# Remodelling a minibinder against a CS domain-containing protein

The target was a CS domain-containing protein from Sar.

Target sequence: MTAVERRVFKHNDQVIYEWEQSLEELNVYIRPPPGITANMILCEISANHVALGLRGTTDKFLNHDLSSSVVVAESYWMLDQGELTINLQKMKKGLMWPSVFVGHGELDPMAQEATKRQMMLERFQEENPGFDFSGAEFNGSAPDPRTFMGGVKYS

Starting binder: QEEESEKNMSFRERMAAAARRARAAGVGADDDDDEYYVNPNTTDPDQRERVREKAEEHRERRRRR

Every structure and binding outcome described here was predicted by computation rather than measured.

## Candidate 1

The first replacement was Ala25 to Glu in the binder's second helix, where alanine grazed target Gly56. Predicted binding was unchanged. Glutamate made the same marginal contact and was not kept.

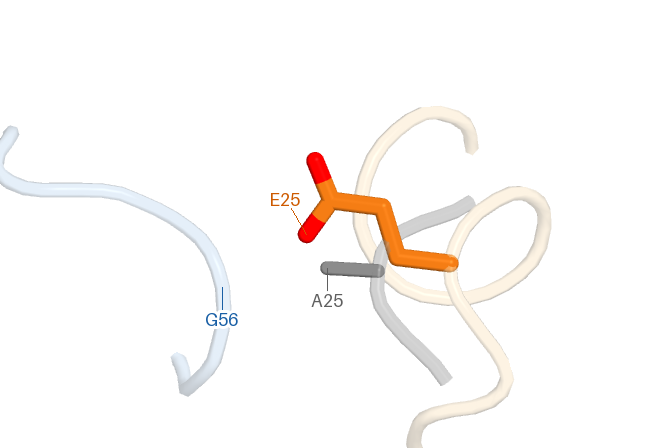
Ala25 to Glu beside target Gly56, with the old side chain gray, the new one orange and the target blue. In every panel, a dashed line is a polar contact in that particular model; the discussion ignores those that don't recur across predictions.

## Candidate 2

Arg12 to Tyr replaced a residue that lay against target Pro33 and hydrogen-bonded to the backbone of target Arg31 and Pro32. It was predicted to be neutral, and arginine stayed. Tyrosine preserved only the proline contact, suggesting that those hydrogen bonds contributed little.

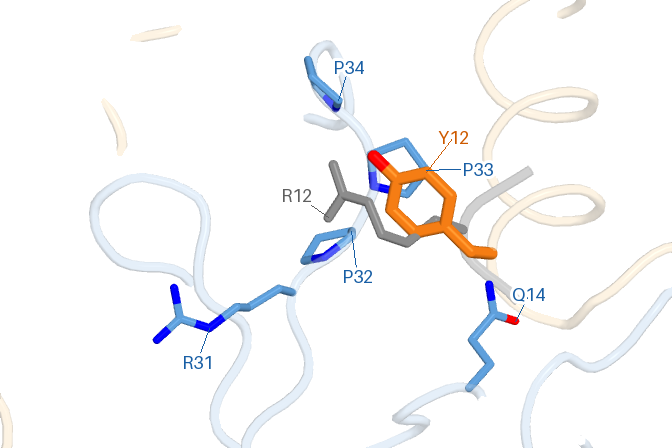
Arg12 to Tyr near target Arg31, Pro32 and Pro33.

## Candidate 3

Tyr37 to His was paired with Arg59 to Ala. On the binder's strand, Tyr37 touched target Ala38 and Trp77 and shared a backbone hydrogen bond with target Leu79. In the third helix, Arg59 formed a salt bridge with target Asp80.

Predicted binding was improved, and this became the incumbent, the design to beat. His37 retained tyrosine's contacts, Ala59 met target Met78, and binder Arg63 took over the salt bridge. Alanine may have fitted the nonpolar methionine better, but neither replacement was tested alone.

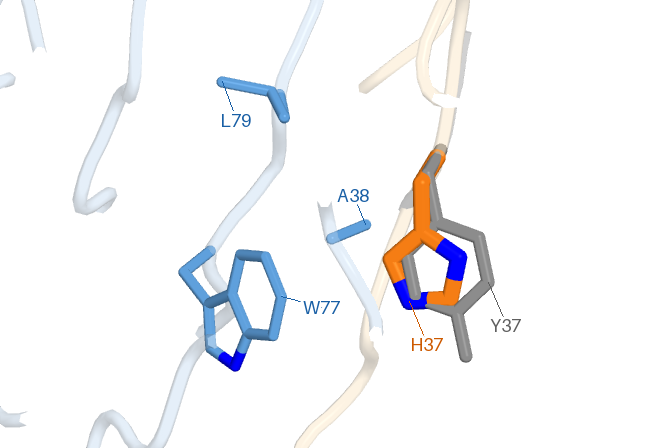
Tyr37 to His beside target Ala38, Trp77 and Leu79.

## Candidate 4

This candidate combined Asp33 to Pro, Asn39 to Gln and Arg65 to Glu. Only Asn39 had a steady partner, target Trp77, through packing and a backbone hydrogen bond.

The set was predicted to strengthen binding and was carried forward. Gln39 kept those contacts, Pro33 settled against target Gly35 and Thr37, and Glu65 formed a salt bridge with target Arg6. A stiffer loop or the added charge pair could have helped.

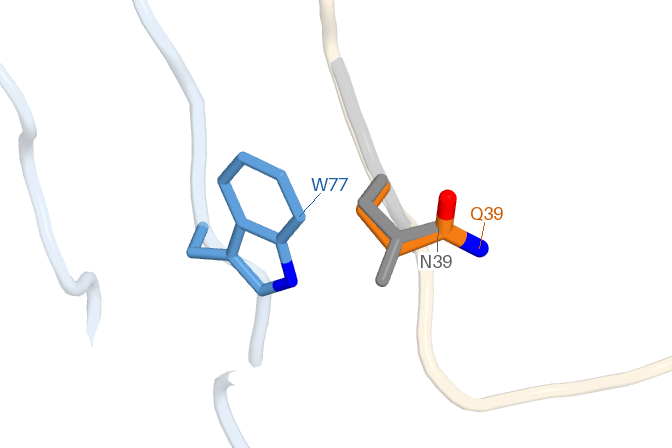
Asn39 to Gln beside target Trp77.

## Candidate 5

Arg14 to Gln and Asp34 to Ser altered residues that respectively rested on target Phe61 and brushed target Gln81. With predicted binding unchanged, the incumbent stayed. The first contact faded and the second vanished, so neither appeared essential.

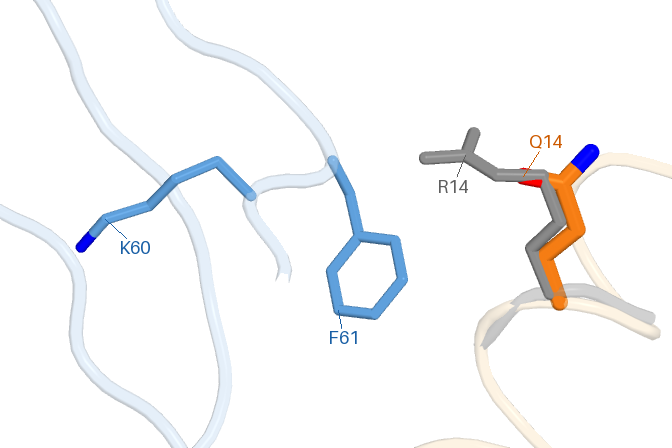
Arg14 to Gln near target Lys60 and Phe61.

## Candidate 6

Next came Ala18 to Ile, Pro33 to Asn and Ala59 to Tyr. Ala18 had touched target Leu54, Asp59 and Phe61, Pro33 target Gly35 and Thr37, and Ala59 target Met78.

Predicted binding was much weaker. Ile18 lost target Asp59, Asn33 had no stable partner, and Tyr59 lay against target Asp80 instead. Binder His58 also lost its hydrogen bond to target Tyr29. Crowding at the former alanines and a looser loop were both plausible causes.

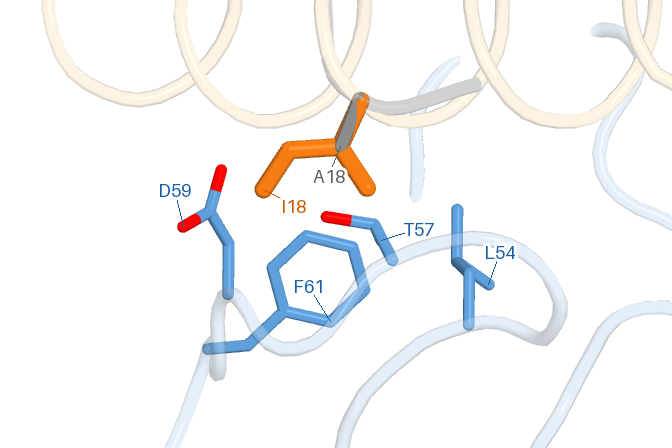
Ala18 to Ile among target Leu54, Thr57, Asp59 and Phe61.

## Candidate 7

His58 to Asn and Ala59 to His changed neighbors that both touched target Met78. His58 also contacted target Asn27 and hydrogen-bonded to target Tyr29.

The pair was predicted to be strongly deleterious. His59 gained a hydrogen bond to target Asp80, but Asn58 scarcely reached the target, and binder Arg62 and Arg63 lost salt bridges. Removing one ring and adding another next door may have unseated the helix.

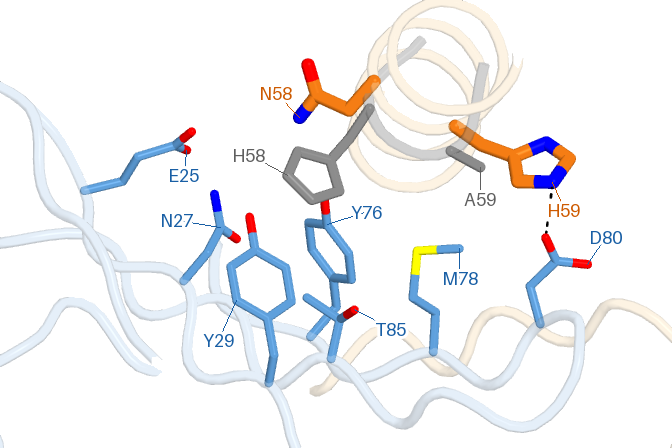
His58 to Asn and Ala59 to His near target Asn27, Tyr29, Met78 and Asp80.

## Candidate 8

Ala19 to Met accompanied Ala22 to Glu. Ala19 sat against target Ile36, while Ala22 skimmed target Met40, Arg55 and Thr57.

Predicted binding was reduced, although Met19 additionally reached target Gly35 and Met40, and Glu22 leaned on target Arg55. These added contacts did not explain the decline.

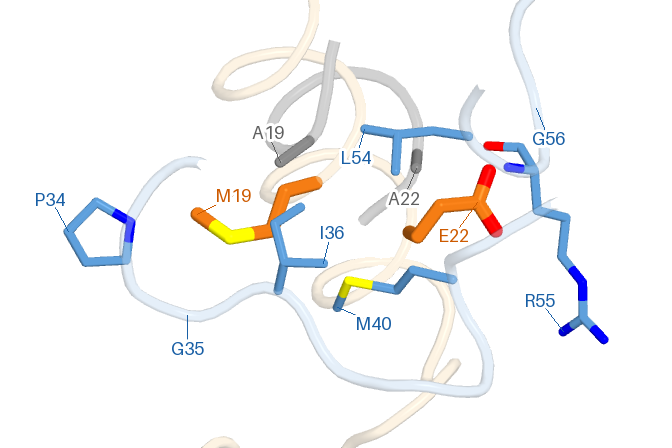
Ala19 to Met and Ala22 to Glu near target Gly35, Ile36, Met40 and Arg55.

## Candidate 9

Asp34 to Asn removed a charge from a loop residue that lightly touched target Gln81. The replacement was predicted to be neutral and was dropped. Asparagine made no lasting contact, consistent with a peripheral position.

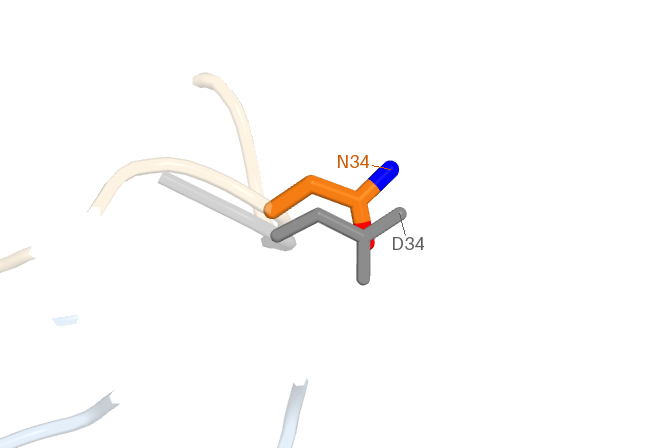
Asp34 to Asn, with no target residue near enough to draw.

## Candidate 10

Asp31 to Glu, Gln39 to Glu and Asn41 to Ala came together. Asp31 had hydrogen-bonded to target Thr37 and Asn39, Gln39 had paired with target Trp77, and Asn41 had contacted target Val72 and Ser75.

Predicted binding was unchanged, so the incumbent remained. All three positions kept those partners, and Ala41 added target Ile45. Glu39 and Ala41 hydrogen-bonded through their backbones, which probably made their side chains less critical.

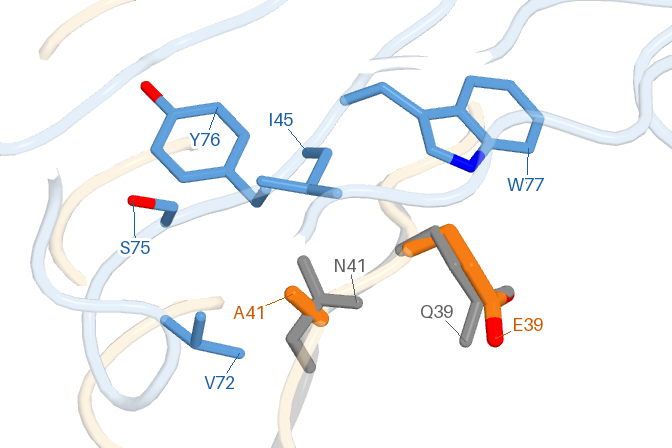
Asn41 to Ala and Gln39 to Glu near target Ile45, Val72, Ser75 and Trp77.

## Candidate 11

The replacements were Arg21 to Asn, Tyr36 to Leu, Val51 to Arg and Ala55 to Ile. Arg21 had formed a salt bridge with target Asp59, and Tyr36 had touched target Asp80. Val51 and Ala55 both rested on target Tyr76, with Val51 also meeting target Glu74.

Predicted binding was greatly reduced. The binder could not be placed reliably, leaving its new contacts unknown. Extra bulk against target Tyr76 was one possible cause.

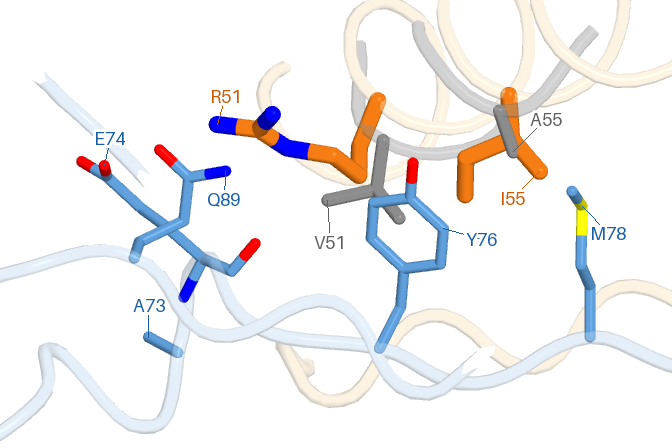
Val51 to Arg and Ala55 to Ile near target Glu74, Tyr76 and Met78.

## Candidate 12

This candidate carried Arg12 to His, Asp31 to Glu, Tyr36 to Phe and Lys54 to Arg. The old residues' target partners were, respectively, Arg31 through Pro33, Thr37 and Asn39, Asp80, and Glu25 and Gln89.

The combination was predicted to be beneficial and became the incumbent. His12 and Glu31 kept most of their predecessors' contacts, while Phe36 added target Met78. Arg54 switched the salt bridge from target Glu25 to target Glu74 and hydrogen-bonded to that residue's backbone. Arginine's multiple hydrogen-bond donors may have suited this site, though its contribution was not isolated.

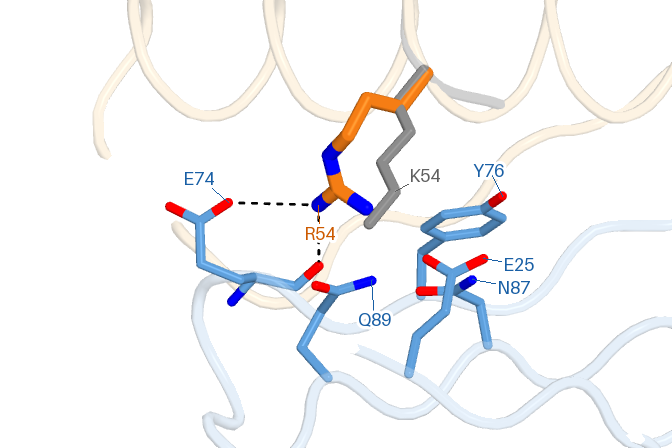
Lys54 to Arg near target Glu25, Glu74 and Gln89.

## Candidate 13

Phe11 to Trp enlarged a ring lying against target Ile16, Ile30 and Phe61. Predicted binding was stronger, and tryptophan was adopted. It kept that packing and added a hydrogen bond to the backbone of target Phe61. Its broad ring and NH donor likely suited a hydrophobic patch bordered by backbone. Nearby, binder Arg21 traded its salt bridge for contact with target Gly56.

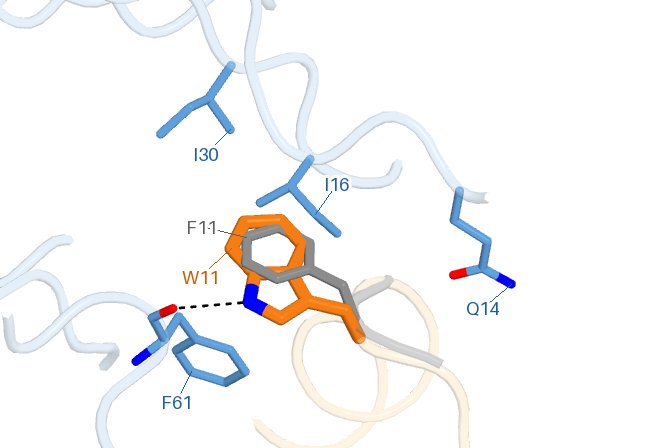
Phe11 to Trp among target Gln14, Ile16, Ile30 and Phe61.

## Candidate 14

Trp11 to Pro changed the residue on that same patch. It was predicted to weaken binding. Proline still touched target Ile16 and Phe61 but lost target Ile30 and the hydrogen bond, probably because it was smaller and lacked a donor.

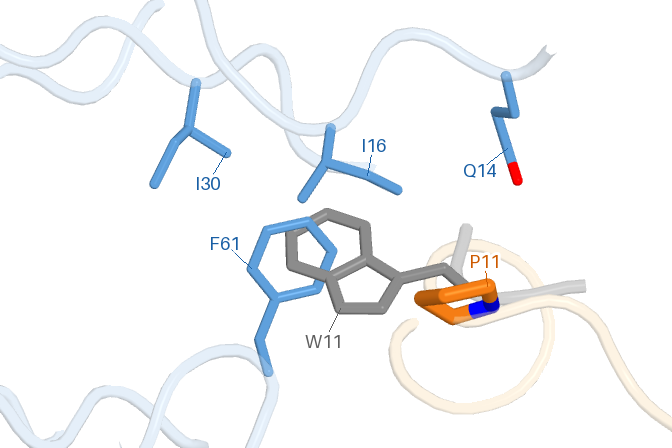
Trp11 to Pro among target Gln14, Ile16, Ile30 and Phe61.

## Candidate 15

Ala22 to Leu, Asp34 to Asn and His58 to Gln were combined. Ala22 had touched target Arg55, Asp34 had grazed target Gln81 and Gly82, and His58 had engaged target Asn27, Tyr29 and Met78.

Predicted binding was far weaker. Leu22 added target Met40 and Leu54, and Asn34 gained a backbone hydrogen bond with target Gln81. Gln58 hydrogen-bonded to target Asn27 and Tyr76 instead of Tyr29. Loss of the histidine or crowding at binder position 22 may have outweighed the gains.

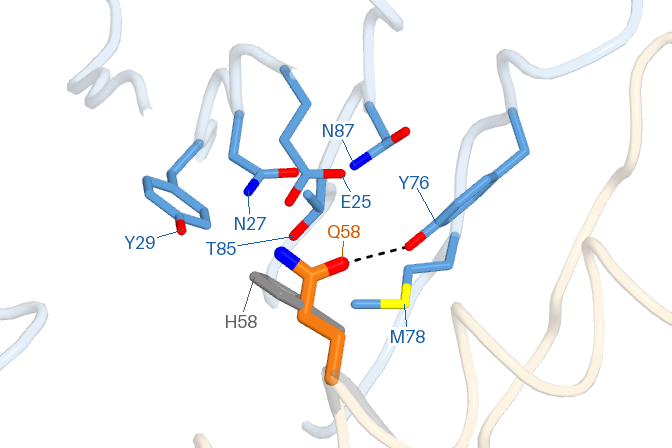
His58 to Gln near target Asn27, Tyr29, Tyr76 and Met78.

## Candidate 16

Glu31 to Asp joined Phe36 to Leu and Ala55 to Thr. Glu31 had contacted target Thr37 and Asn39, Phe36 target Met78 and Asp80, and Ala55 target Tyr76.

Together they were predicted to weaken binding sharply. Those partners all remained and Thr55 added target Met78, although binder Pro33 lost its packing. The contacts did not readily explain so large a drop.

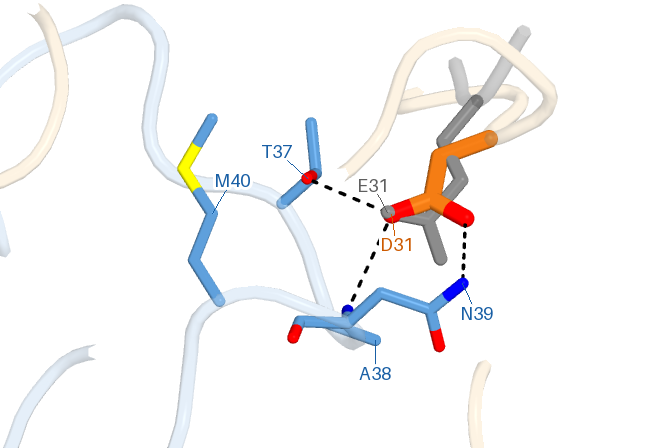
Glu31 to Asp beside target Thr37, Ala38, Asn39 and Met40.

## Candidate 17

Ala19 to Gly was tried with Asp34 to Asn. Ala19 had rested on target Ile36, and Asp34 had skimmed target Gln81 and Gly82.

The pair was predicted to be neutral and was not kept. Gly19 made only faint contacts, while Asn34 formed a backbone hydrogen bond with target Gln81. The effects may have been small or offsetting.

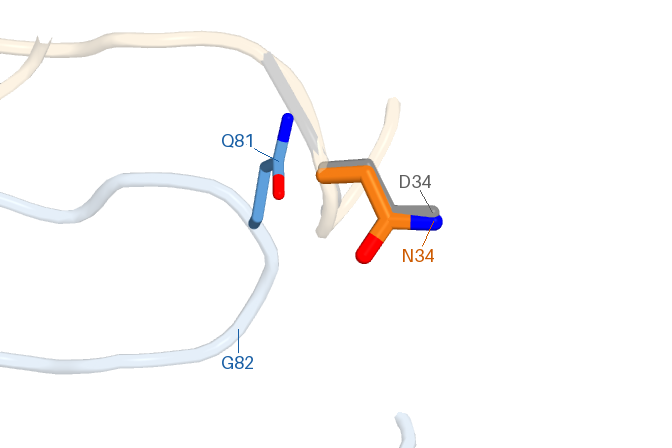
Asp34 to Asn beside target Gln81 and Gly82.

## The resulting design

Candidate 13 was the best overall, incorporating the replacements of candidates 3, 4 and 12. Its predicted binding was much stronger than the starting binder's, and its interface was modelled with confidence.

Final binder: QEEESEKNMSWHERMAAAARRARAAGVGADEDPDEFHVQPNTTDPDQRERVRERAEEHAERRRRE

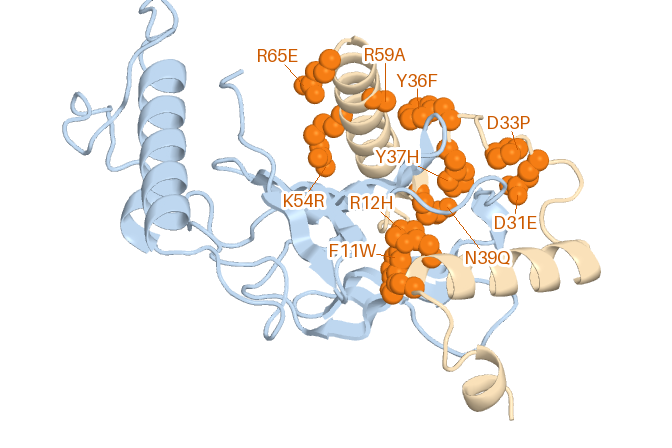
The final complex, with the target pale blue, the binder pale orange and the changed side chains as orange spheres.

## What the target wants from a binder

In the binder's second helix, the predictions favored a large aromatic with a hydrogen-bond donor at position 11, the only gain traced to a single replacement. Binder Met15, never varied, extended the hydrophobic contact over target Ile36, Leu54 and Phe61.

Binder positions 37 and 39 paired backbone to backbone with the target's strand and tolerated different side chains. The favored loop before them had an acid at 31, proline at 33 and an aromatic at 36.

The favored third helix placed compact Val51, Ala55 and Ala59 against target Tyr76 and Met78, His58 beside target Tyr29, and Arg54 and Arg63 opposite target Glu74 and Asp80.

The predictions disfavored proline at binder position 11. They also disfavored combinations that replaced His58, put leucine at 36, or enlarged positions 18, 19, 22, 51, 55 or 59, although none of those replacements was tested alone.